Editing a nanobody against Ferrovum 6-phosphogluconolactonase

The target, 6-phosphogluconolactonase from Ferrovum: MQTFLWKDHGRVYLYPDSESLALGATEHLVQILRRGLAQAPRFHWVLAGGKTPAACYRQMAREVLDWQRLDLSLGDERCLPVDHPERNDTLIRNTLLQAEGPRSARFEPMRAEWGAEVGSAHHAQVLETLGGIDLVLLGMGEDGHTASLFPGHASLLSQAPVVPEYSAPKPPPERISLGLTLLQQARRRVFLVTGGSKRAILQALDQGQRFPVGQVGAGDWFVDQDAWFETQ

The starting nanobody binder, numbered sequentially along its chain: QVQLQESGGGSVQAGGSLRLSCVASGSISSLDPYDWYRQAPGKQRELVAGIASTGLTAYGDFVKGRFTISRDNAKNTVYLQMDSLKPEDTAVYYCAAESFGRRGTSTYYWGHGTQVTVSS

Folding the sequences together gives this model.
Amino acid sequence: MQTFLWKDHGRVYLYPDSESLALGATEHLVQILRRGLAQAPRFHWVLAGGKTPAACYRQMAREVLDWQRLDLSLGDERCLPVDHPERNDTLIRNTLLQAEGPRSARFEPMRAEWGAEVGSAHHAQVLETLGGIDLVLLGMGEDGHTASLFPGHASLLSQAPVVPEYSAPKPPPERISLGLTLLQQARRRVFLVTGGSKRAILQALDQGQRFPVGQVGAGDWFVDQDAWFETQ
Amino acid sequence: QVQLQESGGGSVQAGGSLRLSCVASGSISSLDPYDWYRQAPGKQRELVAGIASTGLTAYGDFVKGRFTISRDNAKNTVYLQMDSLKPEDTAVYYCAAESFGRRGTSTYYWGHGTQVTVSS
Repeated sequence: MQTFLWKDHGRVYLYPDSESLALGATEHLVQILRRGLAQAPRFHWVLAGGKTPAACYRQMAREVLDWQRLDLSLGDERCLPVDHPERNDTLIRNTLLQAEGPRSARFEPMRAEWGAEVGSAHHAQVLETLGGIDLVLLGMGEDGHTASLFPGHASLLSQAPVVPEYSAPKPPPERISLGLTLLQQARRRVFLVTGGSKRAILQALDQGQRFPVGQVGAGDWFVDQDAWFETQ
Repeated sequence: QVQLQESGGGSVQAGGSLRLSCVASGSISSLDPYDWYRQAPGKQRELVAGIASTGLTAYGDFVKGRFTISRDNAKNTVYLQMDSLKPEDTAVYYCAAESFGRRGTSTYYWGHGTQVTVSS
């Protein structure tokens, strides 16, 4: 693992492959959680879907933590019926929440079955019952999107904490996403980015091009060598 | 302990109306939101309507403005007004509610259901 500062994007943790990245990111996330719980009675962690986060959740599920003091929520959700296999909350239930410890956490999924508009309004109200975001885990798409905030979409212009999406480029088209403003207010942002298909976007970010993943602010970037645009 | 009790089901002809009621009792202070679901034989449960304590409402696509969900917080009762009923609306209708903070893992409560039958 190599580490360095990446301009105004934050600190990079570069791994040889996605497997070692998942192990290192798990260790980093556990340290963030433990330090946060040492400083406050509760900790609000926003989770992501995807393969790399899922690998982290399986490993973290075994960790001895004060899980009952964690408030867990999602960065985005697919507007599909409850229990649909493509929902992000289904992923969380099948990974992190398979262990007894994590099941003691407060988990607030998005009501995406109510549709993008009403579900977004409802989740904004749910967030008022939680503390500010202490940690958000984020991915990055091949178009530079993060959560369900897509380049060129109207949701990027909203200042609402939770925004609807109607035209996601991959099915389903309807999503609920945390808004750009709320993601910018998170105390810590951790990005997990793997694979060669992400190389062009990371290089474009380095060259100063604007994408939603950059607009959310600086954070800790966990990247594998396939995704990173410079040979180390 | 939470109990949800549905009432108001029955048989009607197509084009008719029914009003379903769901009375919540027990340790209900943390319950929000409430939903109506339905299940026809051989099909999965599907969302009919939902209502939050804030007044936000949601409806399944098939409702097409025919049904209206409402709540009376003083009576701990949620209603489903069903108008312009079709034979396709024949199903068991369930009231459901969720405790804050545990939606997908432990505390989603279901009523026993009430049969709605719409004849052509």

All structures and binding outcomes here are computed predictions, and none has been measured.

Design 1. Does G101Q, in the binder's CDR3 loop, affect binding to the target?

Prediction: It seems to, and binding weakens. The backbone of G101 hydrogen-bonds to that of target F107, whereas the glutamine variant cannot be placed reliably. The added side chain may disturb the loop, but the cause is uncertain. The starting design remains the running best.

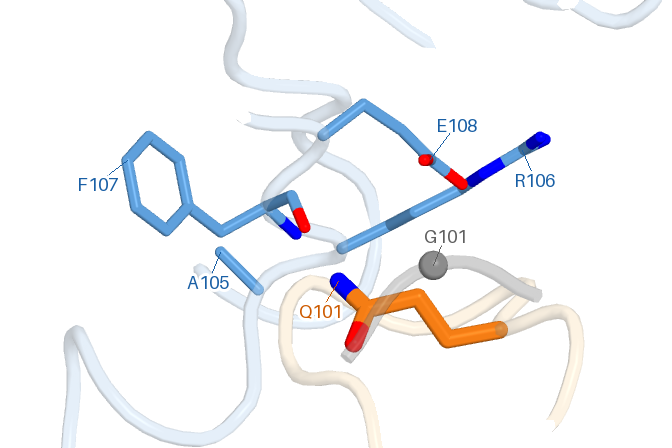
G101Q laid onto the earlier pose near target A105, R106, F107 and E108, with the old side chain gray, the new one orange and target residues blue. These views use one predicted model apiece and draw its polar contacts as dashes; the text follows the consensus of the predictions, so the two can differ.

Design 2. Will the target be bound less tightly after P33E, in CDR1?

Prediction: No, about equally tightly. Proline rests against target R111 and W114. Glutamate instead forms a salt bridge with R111, and both touches and hydrogen-bonds to target H122. Binder G101 loses its bond to target F107, so gains and losses may cancel. The edit is not kept.

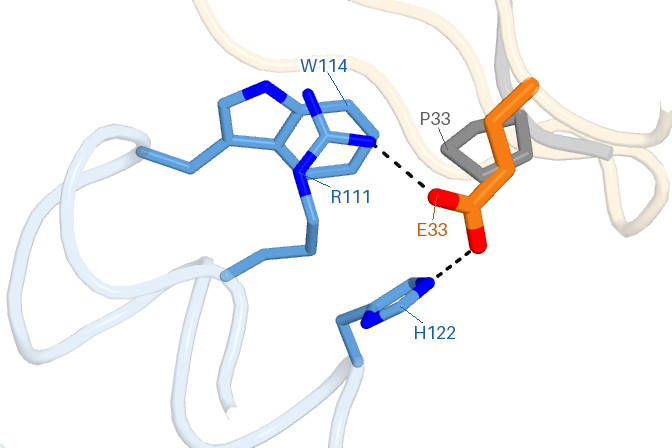
P33E with target R111, W114 and H122.

Design 3. Does G101E reduce binding to the target?

Prediction: No, binding holds. The backbone bond to target F107 disappears, and glutamate finds no lasting partner. That suggests the bond is dispensable, and that its loss alone would not explain the glutamine result. Glycine stays.

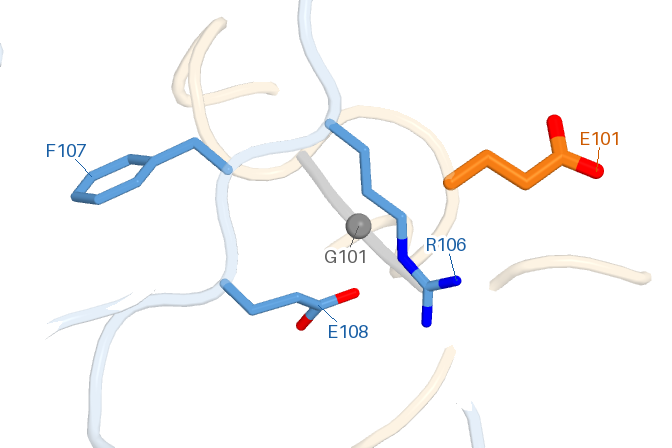
G101E with target R106, F107 and E108.

Design 4. Rank T54K + L56N + G101H against the running best: which binds more strongly?

Prediction: The running best, by far. In CDR2, T54 hydrogen-bonds to target Q125 and L56 lies against target A121 and H122, all on a helical surface. The variant has no dependable binding position. Polar asparagine may be a poor substitute for leucine's nonpolar packing, but the three edits cannot be judged separately. All are dropped.

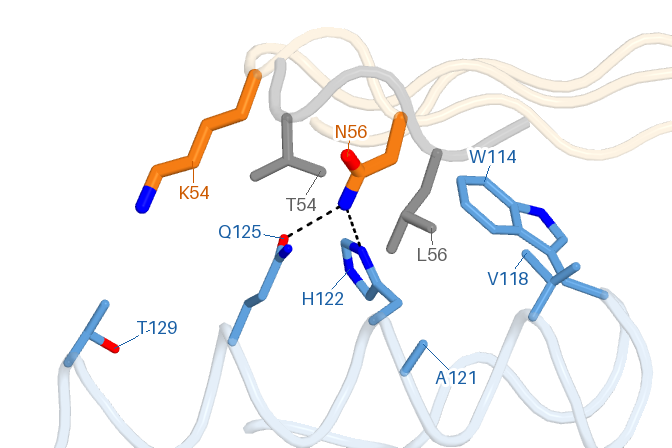
T54K + L56N with target W114, V118, A121, H122 and Q125.

Design 5. Does P33K change how well the binder holds the target?

Prediction: It seems to, and binding weakens greatly. No convincing complex emerges. Lysine puts a positive charge where proline meets target R111, so repulsion is a plausible cause, consistent with negatively charged glutamate being tolerated here. Proline stays.

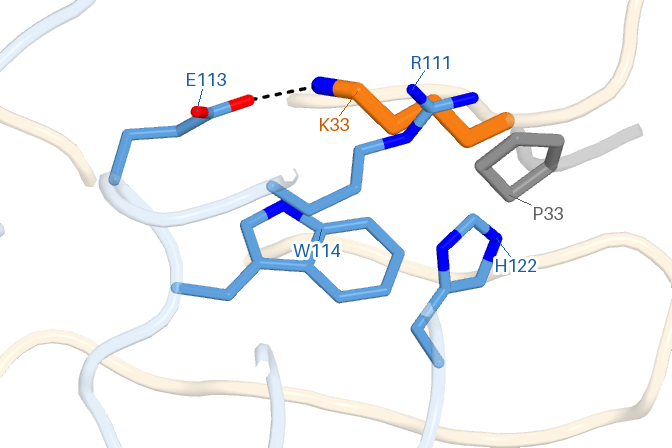
P33K with target R111, E113, W114 and H122.

Design 6. Will the target be bound less tightly after T54E?

Prediction: Yes, less tightly. Threonine sits against target Q125 and hydrogen-bonds to it, while the glutamate variant's placement is uncertain. A longer, charged side chain may fit this spot less well than a compact one bearing a hydroxyl. The edit is discarded.

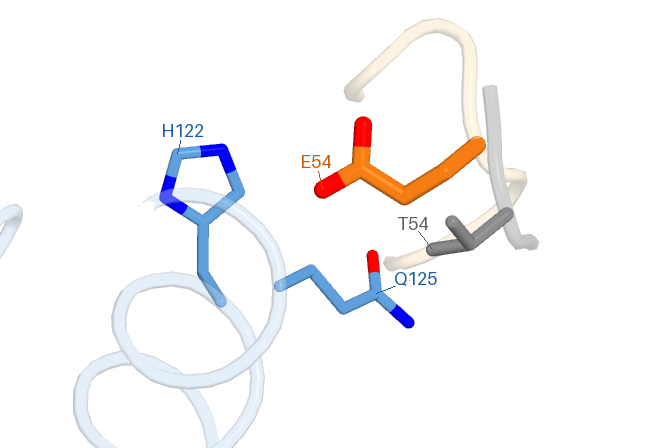
T54E with target H122 and Q125.

Design 7. Does F100Q, in CDR3, reduce binding?

Prediction: No, it increases it. Both side chains only graze target E108. The contacts change elsewhere in the loop: binder G104 gains a backbone hydrogen bond with target A105, while G101 loses its bond with target F107. Replacing a little-used aromatic ring with a polar group may let the loop settle differently. This becomes the running best.

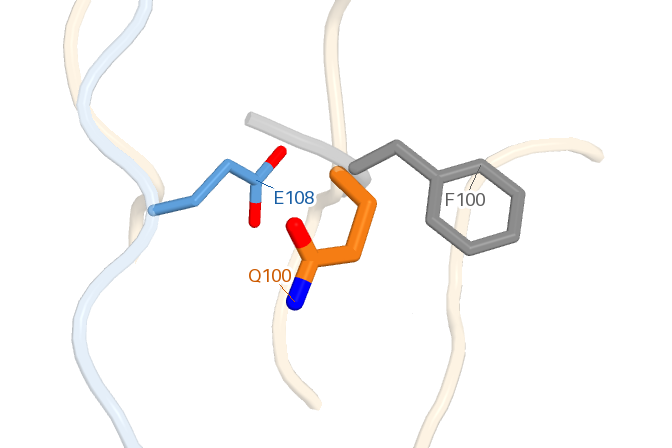
F100Q with target E108.

Design 8. Rank G101E, now added to F100Q, against the running best: which binds more strongly?

Prediction: Neither, as they look equivalent. G101 now only brushes target R106 and E108, and glutamate makes no persistent contact, so little seems to be gained or lost. The edit is not carried forward.

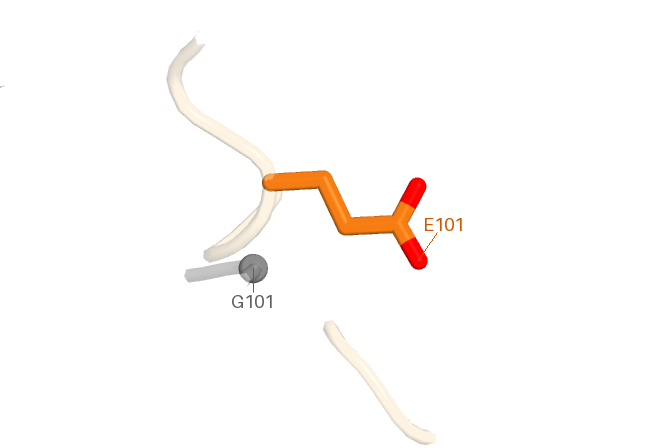
G101E, with no target residue close enough to draw.

Design 9. Does D35Y + E98Y + R102G affect binding?

Prediction: It seems to, and binding falls sharply. Binder D35 in CDR1 and E98 in CDR3 form salt bridges with target R111, and D35 also hydrogen-bonds to target W114. Binder R102 only skims target R106. The variant cannot be positioned with confidence. Replacing both acids with bulky, neutral rings may deprive R111 of its partners and crowd the site, though no single edit can be blamed. None is kept.

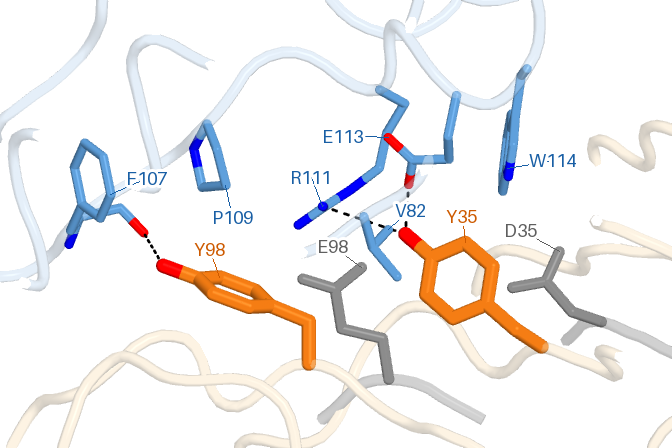
D35Y + E98Y with target residues including P109, R111, E113 and W114.

Design 10. Will the target be bound less tightly after E98S?

Prediction: No, more tightly. Serine gives up the salt bridge and scarcely reaches target R111, and binder G104 loses its backbone bond with target A105. These losses do not explain the improvement. Perhaps glutamate is too long to fit comfortably, and binder D35 is partner enough for R111. The running best now carries E98S + F100Q.

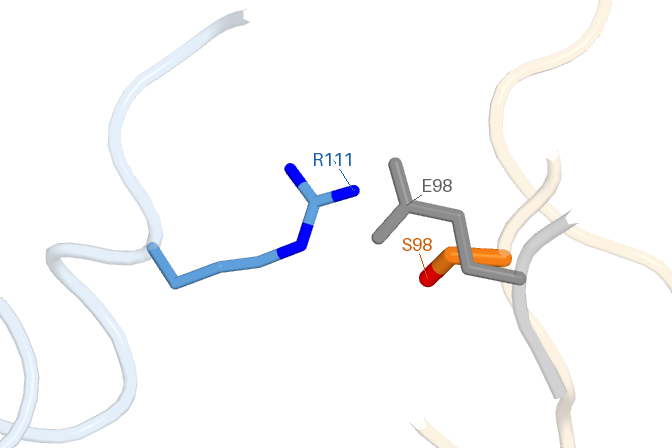
E98S with target R111.

Design 11. Does G101K reduce binding?

Prediction: No, binding stays about level. Glycine has glancing contact with target R106, F107 and E108, and lysine only with R106. Either charge is thus tolerated here, probably because the side chain hardly engages the target. The running best is unchanged.

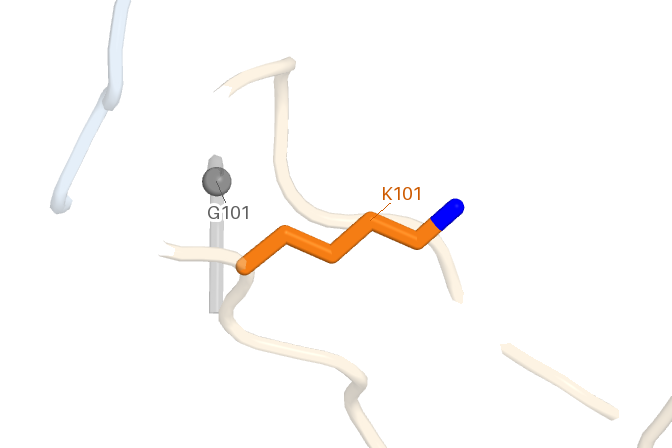
G101K, with the old binder laid onto the new pose and no target residue near enough to draw.

Design 12. Rank S98D + G104T + T107P, all in CDR3, against the running best: which binds more strongly?

Prediction: The variant appears stronger. D98 lies against target R111 and restores the salt bridge with a shorter side chain than glutamate. Where G104 has no stable contact, T104 nestles against target L97, R103 and F107 and hydrogen-bonds to the backbone of target R103 and A105. P107 gives up threonine's faint contact with target R93, and the binder's own R103 gains a salt bridge with target E108. D98 and T104 look like useful additions, but neither is tested alone. All three edits enter the running best.

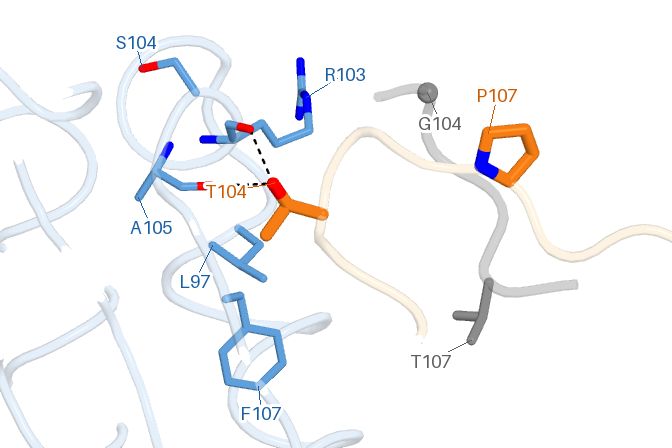
G104T + T107P with target L97, R103, S104, A105 and F107, the old binder laid onto the new pose.

Design 13. Does G101P make a difference to binding?

Prediction: It seems to, and binding weakens. Glycine lightly touches target F107, E108 and P109. Proline presses against target R106, and binder R102 gains a backbone bond with target F107. However, binder D98 loses its packing against target R111, and binder R103 its salt bridge with target E108. Proline's rigid backbone may reshape the loop at its neighbours' expense. Glycine is retained.

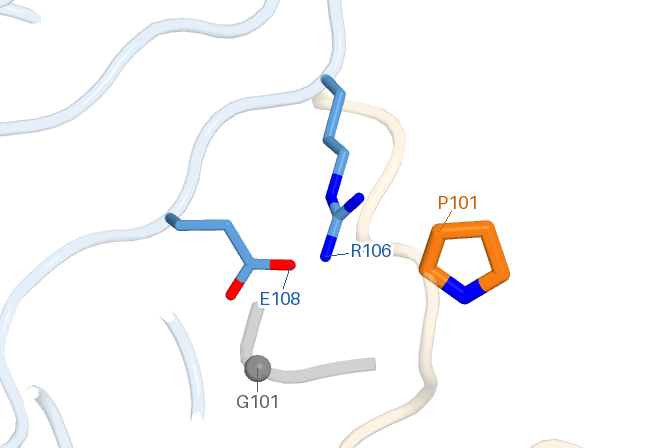
G101P with target R106 and E108, the old binder laid onto the new pose.

Design 14. Will the target be held less tightly after T54H?

Prediction: Yes, less tightly. Histidine preserves both the packing and the hydrogen bond with target Q125, so the local contacts do not explain the decline. Farther away, binder G101 gains a backbone hydrogen bond to target E108, while binder R103 loses its salt bridge to that residue. The larger ring may shift how the binder sits. Threonine stays.

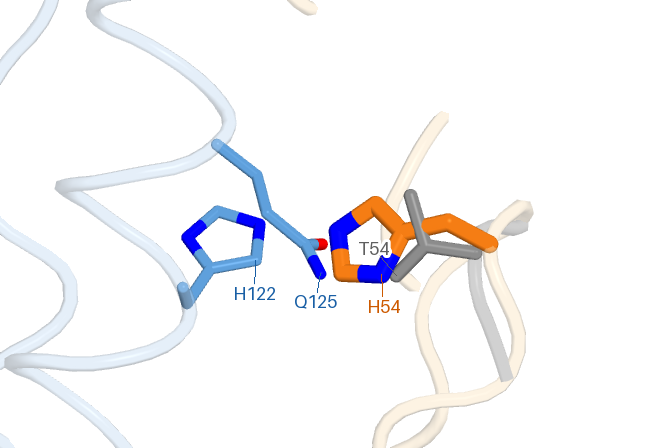
T54H with target H122 and Q125.

Design 15. Does G50F, in CDR2, reduce binding?

Prediction: Yes, it reduces it greatly. Glycine lies just within reach of target W114, and with phenylalanine no trustworthy complex is found. The ring probably takes space that W114 needs, so light contact need not mean room to spare. The edit is dropped.

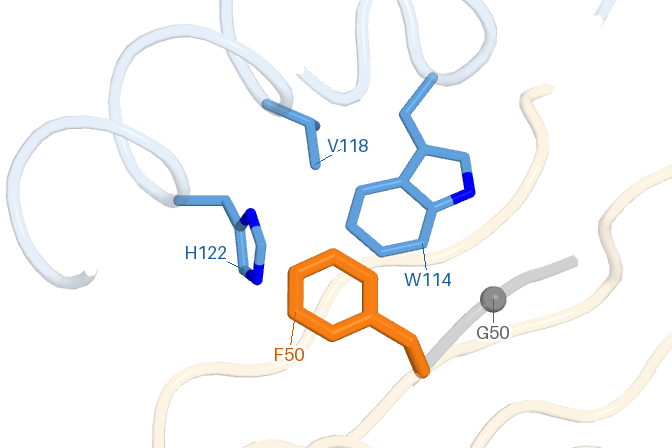
G50F with target W114, V118 and H122.

The best overall is design 12, which differs from the start by E98D + F100Q + G104T + T107P. Its interface is modelled with confidence, and it is predicted to bind far better than the starting design.

Its sequence: QVQLQESGGGSVQAGGSLRLSCVASGSISSLDPYDWYRQAPGKQRELVAGIASTGLTAYGDFVKGRFTISRDNAKNTVYLQMDSLKPEDTAVYYCAADSQGRRTTSPYYWGHGTQVTVSS

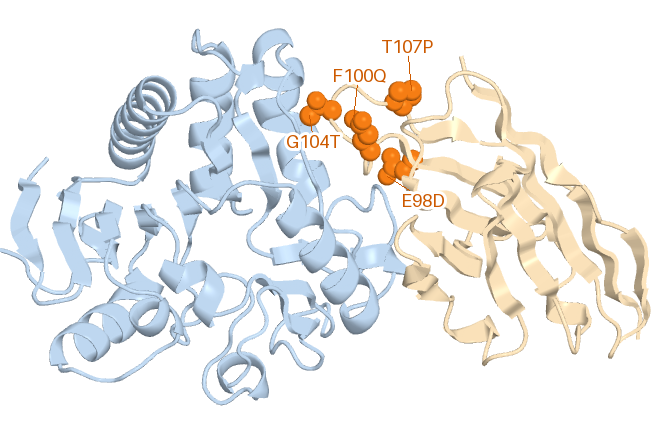
The whole final complex, with the target pale blue, the binder pale orange and side chains that differ from the start as orange spheres.

The predictions favor a binder built around target R111 and W114. Short acidic side chains at binder 35 and 98 pair with R111, although serine at 98 does better than the original glutamate. Binder P33, A52, A58 and framework L47 surround W114, with G50 apparently leaving it room. Along the neighbouring helix, nonpolar binder L56 meets target A121 and H122, and compact, polar T54 suits target Q125 better than glutamate or histidine does.

In CDR3, the predictions favor glutamine over phenylalanine at 100. The best design also has threonine at 104, combining packing with hydrogen bonds to the target backbone, and arginine at 103, paired with target E108, though their separate contributions are untested. Binder position 101 accepts glutamate or lysine without benefit and can remain glycine. The predictions argue against lysine at binder 33, a large ring at 50, and glutamine or proline at 101. They also disfavor the combined edits that put tyrosines at 35 and 98 or replace T54 and L56 together.